# Antibody swaps against a bacterial AMIN domain-containing protein

Target sequence: MILSATLSLLILISTGQSPPATVSPITFKNETPIPVLVQVKSIFNGQLLRDRPYLIKPGETSPPIQIPGTKSVSISDSKSPRPLVQIPLPQTNEELLIAIVGTEKSMKLELRKPTN

Starting antibody Fv, numbered sequentially along each chain: VH: EVQLQESGPSLVKPSQTLSLTCSVTGDSVTSHSWSWIRKFPGNKLEYMGYIDPSGGTFYHPSLKSRISITRDTSKNQYYLQLNSVTTEDTATYYCARLNGRYWGQGTSVTVSS VL: DIVLTQSPATLSVTPGDSVSLSCRASQSVGLNLHWYQQKSHESPRLLIKYAFLTISGIPSRFSGSGSGTDFTLSINSVETEDFGMYFCQQSYSKLYTFGGGTKLEIK

Here is the predicted structure of the unmutated complex.
């Protein structure tokens, strides 16, 4: 079961798993004109963890996502389950703010933090 | 805006110690990791080492016996010392935030008799 | 040490051409591969972090791709201001390393 950053630590403890050494948050900002669904998955200790999908309206930002392991993200139009973007996410100790930019046909990811 | 500026000698004699200062403005020297990088003649770049927020350091293994990176939080500066230099240490020296976003302008150092 | 091998060493092009610069790592670095541009008498400028994430203010003609050991920096329609050196850099290990660079020059 995959939950928000604060709940993820509590679930790891309740299952008897050690807290991960570092879980830096990743946040997505929707800079496209359409609502999108964002879902992060990870492989951690050989197990697939899936976060809940987040609906992000144009101009809005997801909650910080702090799940352990090797992560990937799927981004879809809110009206369709087919992903528009399905890519891996970096393994890093840096907090990241990633912008979803472009249009439905040209959707890309850009880094906003930690550029400051 | 974050800015970095190297200062120090442009000419050092072999066997002496090279000492450089990086002055940081717009950010705290204790809030990030800060690095020294050099570019040799022929355009080869080398990370020399860095200092982290806790004051811990990491050094390139080939330099470990003669390099020291330190900081002064009251001046918001960090420093490079490289002992026992040879002509092979001739390079442009840069200070940079470890994430690669901010660099100083570079300072040319020649090691020559 | 993780060795990064960039090819070609020199790439001669006419403005308007589209080009691809290669970086190959001696072992997997995941997505911990970054691209820099360095023009004569300037400091390196970060273009791409984590293989494909562009830096704010970098022109959209620059893009990155790859993971693991094989990485590409692409420049769509080279402009005269793009000529200079390009370096890849890995941050997978504590010992950060740079590639040997690719010189992009006017034909």
């Amino acid at each position: 079961m995959i939950l928000s950053a604060t709940l993820s630590l509590l679930i790891l403890i309740s299952t008897g798993q050690s807290p991960p050494a570092t879980v830096s948050p990743i946040t997505f900002k929707n800079e496209t004109p359409i609502p999108v669904l964002v879902q992060v998955k990870s492989i951690f200790n050989g197990q697939l963890l899936r976060d809940r999908p987040y609906l992000i309206k144009p101009g809005e930002t997801s909650p910080p996502i702090q799940i352990p392991g090797t992560k990937s993200v799927s981004i879809s139009d809110s009206k369709s389950p087919r992903p528009l973007v399905q890519i891996p996410l970096p393994q890093t100790n840096e907090e990241l703010l990633i912008a979803i930019v472009g249009t439905e046909k040209s959707m890309k990811l850009e880094l906003r933090k930690p550029t400051n | 805006e974050v800015q970095l500026q190297e200062s120090g000698p442009s000419l050092v004699k072999p066997s002496q110690t090279l000492s450089l200062t990086c002055s940081v403005t717009g950010d705290s020297v204790t809030s990030h990791s800060w690095s020294w990088i050099r570019k040799f003649p022929g355009n080869k770049l080398e990370y020399m080492g860095y200092i982290d927020p806790s004051g811990g350091t990491f050094y390139h293994p080939s330099l470990k016996s003669r390099i020291s990176i330190t900081r002064d939080t009251s001046k918001n500066q960090y420093y490079l010392q490289l002992n026992s230099v040879t002509t092979e240490d001739t390079a442009t020296y840069y200070c940079a935030r470890l994430n690669g976003r901010y660099w100083g302008q570079g300072t040319s150092v020649t090691v020559s008799s | 040490d993780i060795v990064l091998t960039q090819s070609p060493a020199t790439l001669s092009v006419t403005p308007g051409d589209s080009v691809s610069l290669s970086c190959r790592a001696s072992q997997s670095v995941g997505l911990n591969l970054h691209w820099y541009q360095q023009k004569s008498h300037e400091s390196p400028r970060l273009l791409i972090k984590y293989a494909f994430l562009t830096i704010s203010g970098i022109p959209s003609r620059f893009s990155g791709s790859g993971s693991g050991t094989d990485f590409t920096l692409s420049i769509n329609s080279v402009e005269t201001e793009d000529f200079g050196m390009y370096f890849c850099q890995q941050s997978y290990s504590k010992l950060y390393t740079f590639g040997g660079g690719t010189k992009l020059e006017i034909k």

Every structure and outcome here is a computed prediction, and none has been confirmed by experiment.

## Step 1: heavy-chain R101S + light-chain L53W + I55L

Heavy-chain R101 only grazes target T115. Light-chain L53 rests against target I98, L109 and L111, and light-chain I55 also meets that last leucine.

Computed binding goes down sharply, so the starting design remains the parent sequence. No reliable binding pose emerges, and the loss cannot be assigned to one swap.

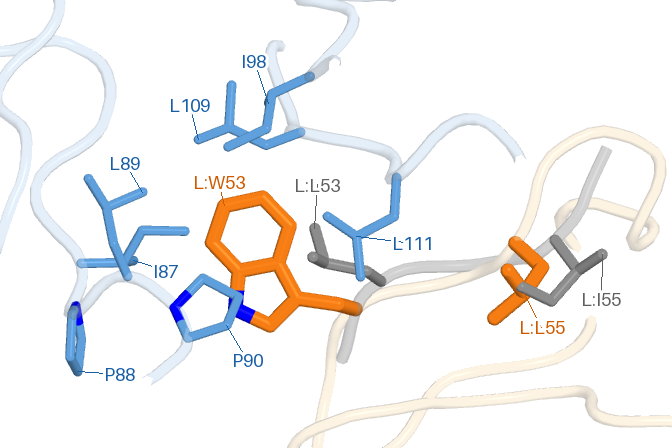
Light-chain L53W + I55L near target I98, L109 and L111, with old side chains gray, new ones orange and target residues blue. Only one of the repeated predictions is pictured each time, with dashes for its possible hydrogen bonds; some don't hold up in repeat predictions, and the text doesn't count them.

## Step 2: light-chain L31Y + Y50L

Light-chain L31 lies along target P88, L89 and P90. Light-chain Y50 covers target P90 and T92 and hydrogen-bonds to T92 and E94.

The variant scores far below the parent sequence and is dropped. Its pose is uncertain, but leucine cannot make the tyrosine's side-chain hydrogen bonds, a plausible cost.

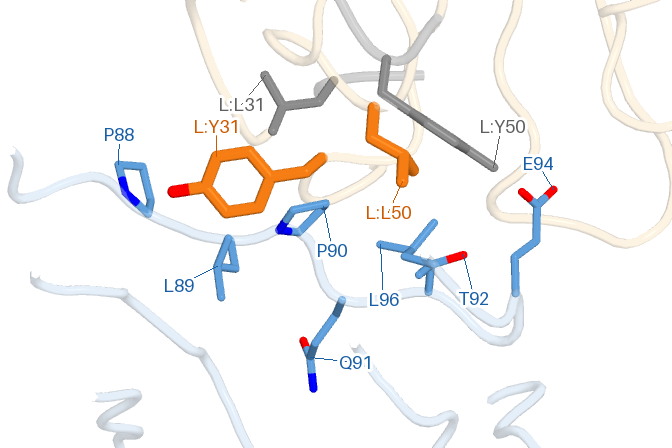
Light-chain L31Y + Y50L near target P88, P90, T92 and E94.

## Step 3: heavy-chain Y102Q + light-chain I55Y

Heavy-chain Y102 hydrogen-bonds to the backbone of target T115, and light-chain I55 touches target L111.

This pair is predicted to bind far better and becomes the parent sequence. Light-chain Y55 reaches both target L111 and R112, while heavy-chain Q102 makes no lasting contact and light-chain L53 loses target I98. The ring's longer reach may help, but neither swap is tested alone.

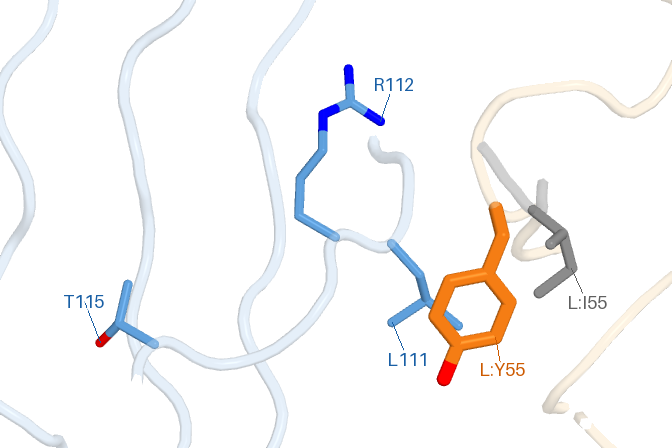
Light-chain I55Y near target L111, R112 and T115.

## Step 4: light-chain L31D + N32R + L53F

Light-chain L31 covers target P88 to P90, light-chain N32 hydrogen-bonds to the target's Q91 backbone, and light-chain L53 lies along target L109 to L111.

The modelled interaction gets much weaker, and the parent sequence stays. No dependable pose shows why, though a charged aspartate probably suits the nonpolar proline stretch poorly.

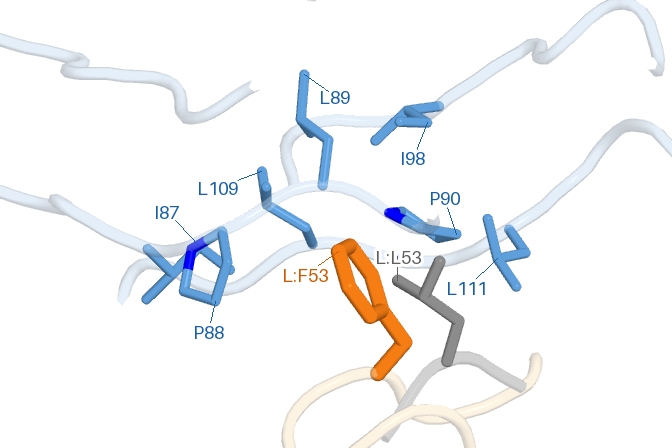
Light-chain L53F near target I98, L109 and L111.

## Step 5: heavy-chain N99R + light-chain Y50S

Heavy-chain N99 brushes target E94. Light-chain Y50 nestles among target P90, T92, E94 and L96, hydrogen-bonding to T92 and E94.

The swaps are predicted to weaken binding greatly and are discarded. The antibody cannot be placed with confidence, but serine is probably too short to put its hydroxyl where tyrosine does.

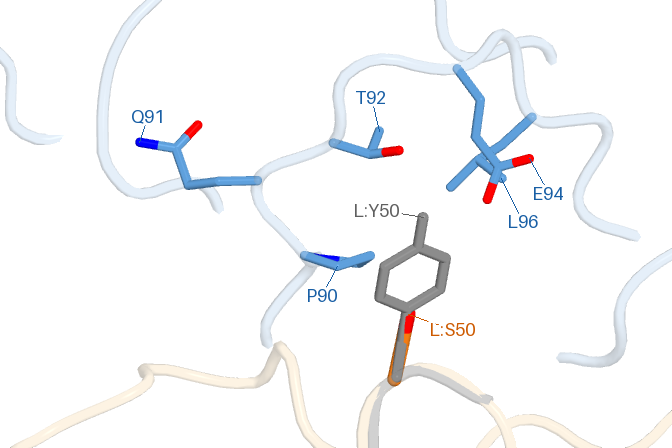
Light-chain Y50S, laid onto the earlier design's pose, near target P90, T92, E94 and L96.

## Step 6: light-chain L31M + T54P

Light-chain L31 sits on target P88 to P90, and light-chain T54 shares a backbone hydrogen bond with target L111.

Computed binding goes far down, leaving the parent sequence in place. The pose is unresolved. Proline lacks an amide hydrogen and constrains the backbone, so it may disrupt pairing with the target strand.

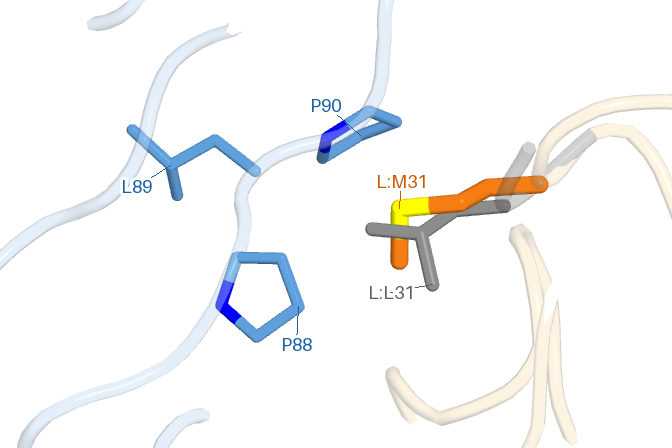
Light-chain L31M near target P88, L89 and P90.

## Step 7: light-chain Y50S + S56E

Light-chain Y50 hydrogen-bonds to target T92 and E94, and light-chain S56 to target R112.

This variant is predicted to bind much worse and is set aside, again without a trustworthy pose. Glutamate might attract the target's arginine, but any such benefit seems outweighed, probably by removing the tyrosine.

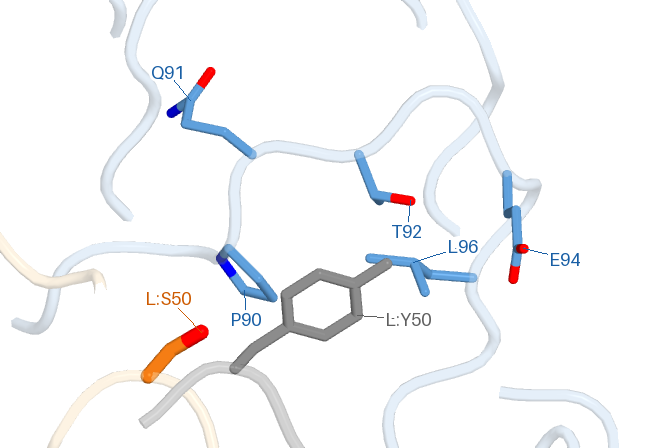
Light-chain Y50S near target P90, T92, E94 and L96.

## Step 8: heavy-chain R101W + light-chain L31V + Y55F

Heavy-chain R101 leans on target K113. Light-chain L31 spans target P88 to P90, and light-chain Y55 touches target L111 and R112.

The combination scores far below the parent sequence and is not kept. Heavy-chain W101 hydrogen-bonds to target E94 and contacts L111, K113 and P114. However, light-chain V31 retains only target P90, and light-chain F55 moves to target K113. These light-chain losses may outweigh the tryptophan's contacts.

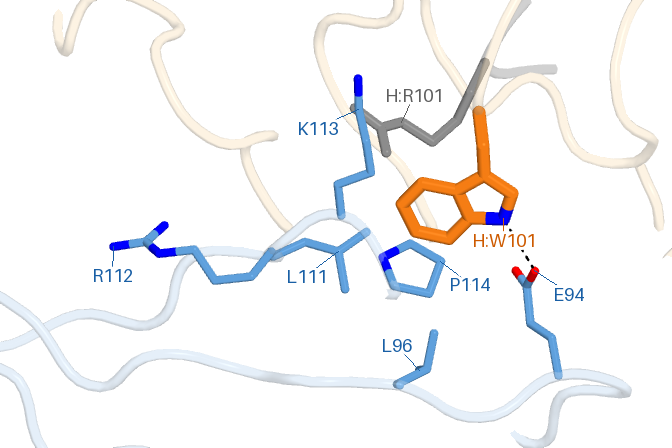
Heavy-chain R101W near target E94, L111, K113 and P114.

## Step 9: heavy-chain R101W + Q102Y

Heavy-chain R101 lies against target K113, while heavy-chain Q102 has no consistent partner.

Computed binding goes up, and this becomes the parent sequence. In a shifted pose, heavy-chain W101 hydrogen-bonds to target E94 and covers L111, K113 and P114. The restored heavy-chain Y102 meets target K113 and bonds to the P114 backbone, while light-chain Y55 loses target R112.

Tryptophan plausibly helps by replacing a positive charge beside a lysine with a broad ring that donates a hydrogen bond. It shares the credit with Q102Y, but the result points toward the light-chain swaps as the problem in step 8.

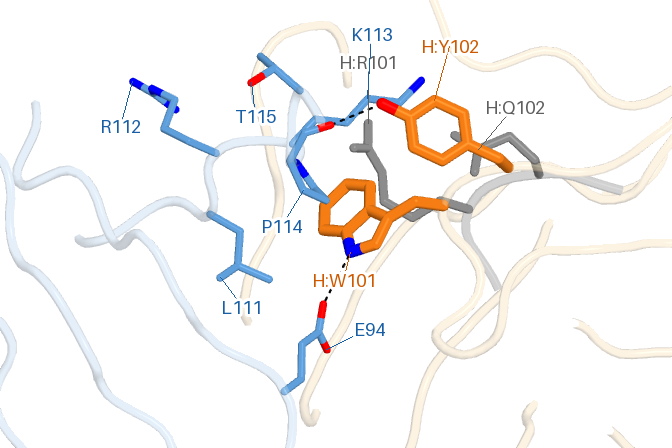
Heavy-chain R101W + Q102Y near target E94, L111, K113 and P114.

## Step 10: light-chain F52Y + Y55I

Light-chain F52 touches target I87, and light-chain Y55 touches target L111.

Predicted binding is essentially unchanged, so the parent sequence stays. Both contacts survive, and light-chain Y52 adds a hydrogen bond to the target's P88 backbone. Meanwhile, heavy-chain N99 leaves target E94 and heavy-chain Y102 loses its bond to target P114. Gains and losses may cancel.

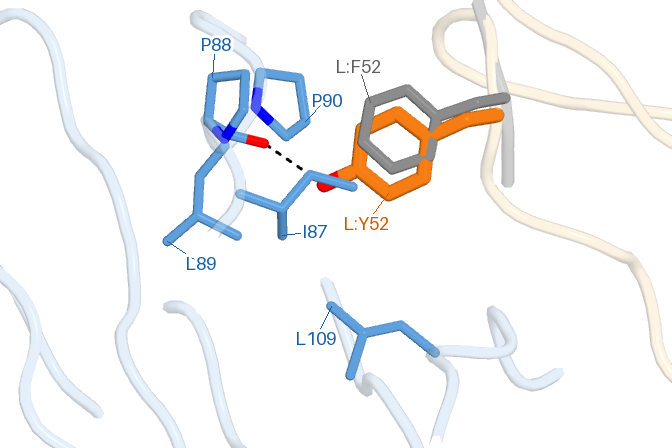
Light-chain F52Y near target I87, P88 and L109.

## Step 11: heavy-chain N99H + Y102M

Heavy-chain N99 rests on target E94. Heavy-chain Y102 contacts target K113 and hydrogen-bonds to the P114 backbone.

The modelled interaction gets far weaker, and both swaps are dropped. Heavy-chain H99 still meets target E94, but heavy-chain M102 scarcely reaches target K113. Losing the tyrosine's ring and hydroxyl may matter here, although step 3 tolerates that loss in another background and the histidine could also be responsible.

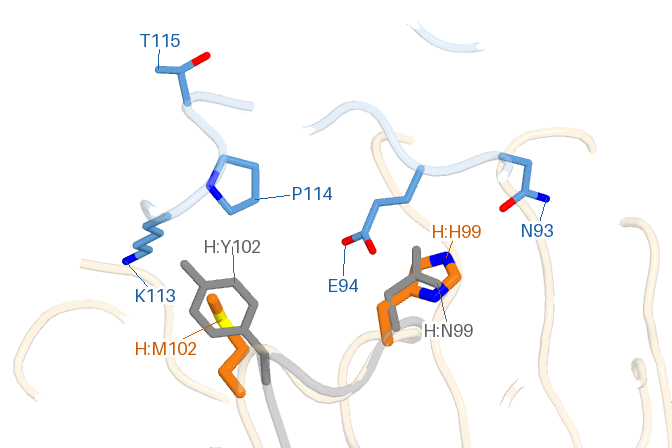
Heavy-chain N99H + Y102M near target E94, K113 and P114.

## Step 12: heavy-chain F58Y + light-chain F52Y + T54L

Heavy-chain F58 has no stable target contact. Light-chain F52 touches target I87, and light-chain T54 pairs backbones with target L111.

These swaps are predicted to strengthen binding, and all enter the parent sequence. Light-chain Y52 adds contact with target L109 and a hydrogen bond to the P88 backbone. Light-chain L54 keeps the backbone pairing and reaches target E110, while light-chain L53 regains target I98. Heavy-chain Y58 remains unengaged, so the gain probably comes from fuller light-chain coverage of the target's strands.

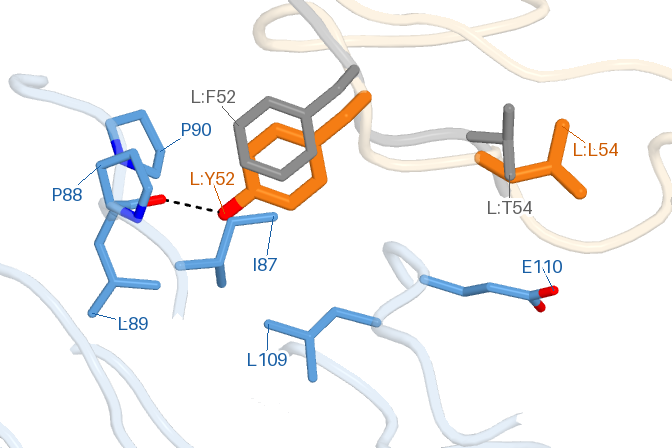
Light-chain F52Y + T54L near target I87, P88, L109 and E110.

## Step 13: heavy-chain D27N + light-chain L53W + Y55R

Heavy-chain D27 skims target N116. Light-chain L53 fits against target I98 and L109 to L111, and light-chain Y55 now touches and hydrogen-bonds to target K113.

Computed binding goes down steeply, so the parent sequence stands. Heavy-chain N27 stays peripheral. Light-chain W53 contacts more of the target, but light-chain L31 loses target P88 and L89, and light-chain R55 puts a positive charge beside target K113. Crowding and repulsion are both plausible causes.

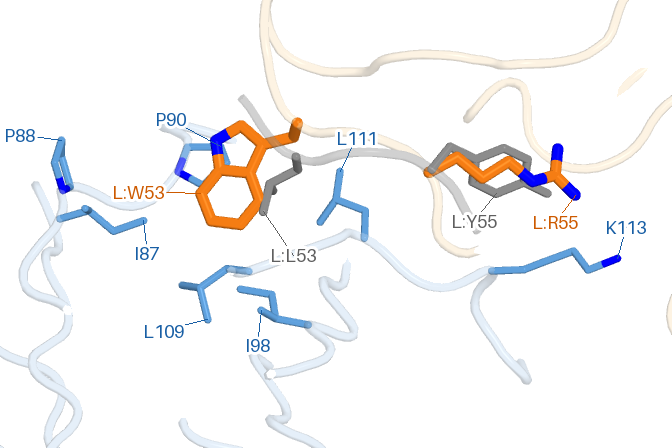
Light-chain L53W + Y55R near target I98, L109, L111 and K113.

## Step 14: heavy-chain D27G + light-chain Y50H

Heavy-chain D27 just reaches target N116. Light-chain Y50 covers target P90, T92 and L96 and hydrogen-bonds to T92 and E94.

Predicted to bind far worse, the pair is discarded. Heavy-chain G27 makes no lasting contact. Light-chain H50 keeps the packing and the bond to target E94 but not the one to T92, and heavy-chain W101 loses target E94. The smaller ring seems unable to sustain this hydrogen-bond network.

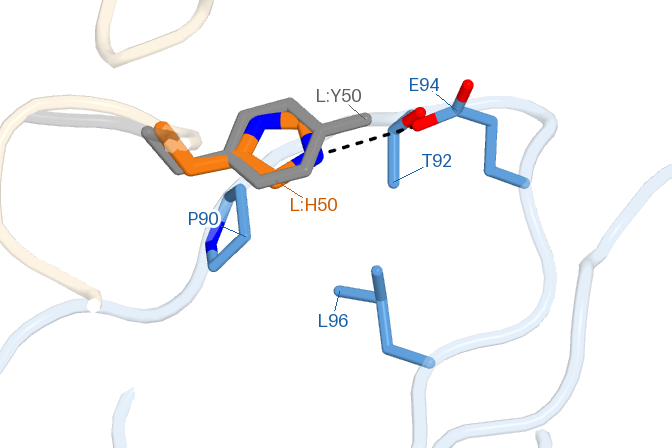
Light-chain Y50H near target P90, T92, E94 and L96.

## Step 15: light-chain L31R + S56G

Light-chain L31 covers target P88 to P90. Light-chain S56 touches target R112 and shares a backbone hydrogen bond with target L111.

The variant scores far below the parent sequence, which is retained. Light-chain R31 merely grazes target P88, and light-chain G56 keeps the backbone bond but loses target R112. Reduced nonpolar packing is a likely cause, and glycine may also loosen the loop.

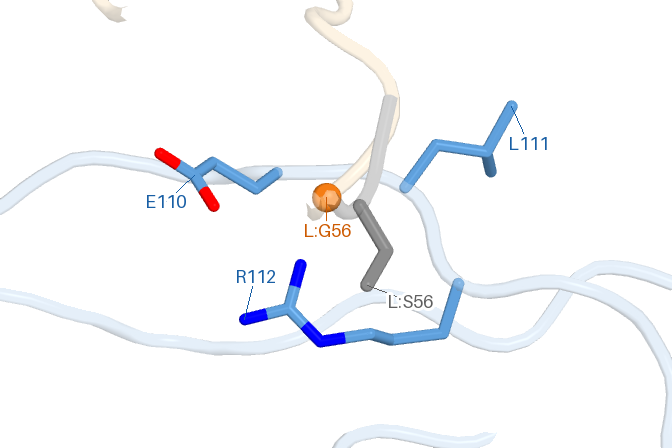
Light-chain S56G near target E110, L111 and R112.

## Step 16: heavy-chain N99G + light-chain Y50R + Y55W

Heavy-chain N99 contacts target E94. Light-chain Y50 hydrogen-bonds to target T92 and E94, and light-chain Y55 to target K113.

The modelled interaction gets much weaker, and nothing is carried forward. No credible pose explains the loss, though arginine's possible attraction to target E94 may be a poor substitute for the tyrosine's fit.

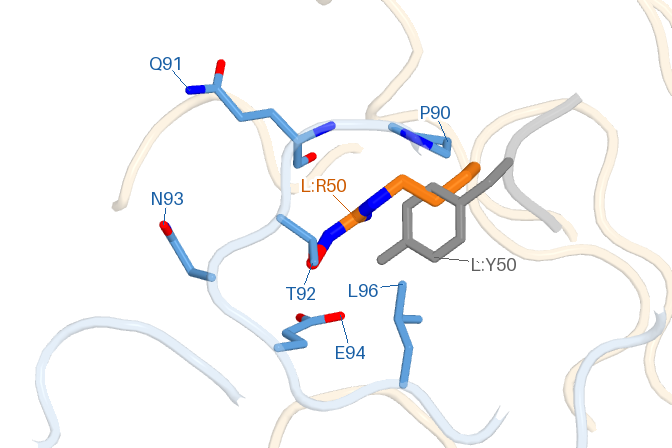
Light-chain Y50R near target P90, T92, E94 and L96.

## The resulting design

The best design comes from step 12 and is predicted to bind far better than the start, with a confidently modelled interface. It carries heavy-chain F58Y + R101W and light-chain F52Y + T54L + I55Y.

Final sequence: VH: EVQLQESGPSLVKPSQTLSLTCSVTGDSVTSHSWSWIRKFPGNKLEYMGYIDPSGGTYYHPSLKSRISITRDTSKNQYYLQLNSVTTEDTATYYCARLNGWYWGQGTSVTVSS VL: DIVLTQSPATLSVTPGDSVSLSCRASQSVGLNLHWYQQKSHESPRLLIKYAYLLYSGIPSRFSGSGSGTDFTLSINSVETEDFGMYFCQQSYSKLYTFGGGTKLEIK

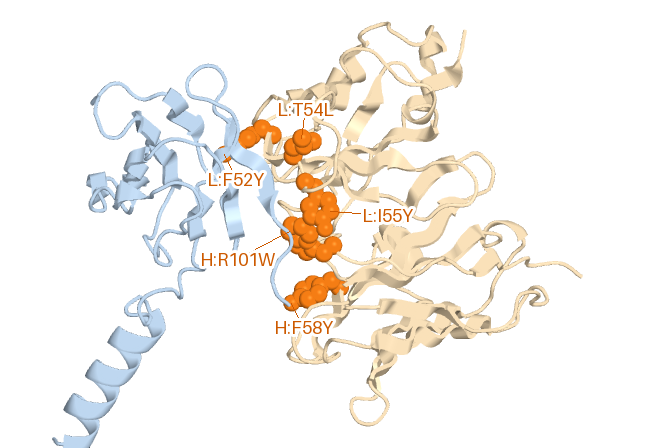
The final complex, with the target pale blue, the binder pale orange and side chains that differ from the start as orange spheres.

## What this target wants from a binder

The predictions favor an interface built around the light chain's second binding loop, though no swap is tested alone. At light-chain position 50, they favor a tyrosine that packs against the target and hydrogen-bonds to its T92 and E94. Every variant replacing it scores far lower.

Leucines at light-chain positions 31 and 53 suit the target's nonpolar patches at P88 to P90 and at I98, L109 and L111. Light-chain Y52 offers a ring and a hydroxyl, and light-chain L54 and S56 pair with the target's L111 backbone. Around target K113, the predictions favor aromatic side chains: heavy-chain W101, which also bonds to target E94, heavy-chain Y102 and light-chain Y55. The value of those last two tyrosines appears to depend on the surrounding sequence.

The predictions disfavor variants with a charged or shortened light-chain residue 31, or with a bulky ring at 53, proline at 54 or positive charge at 55 in that chain.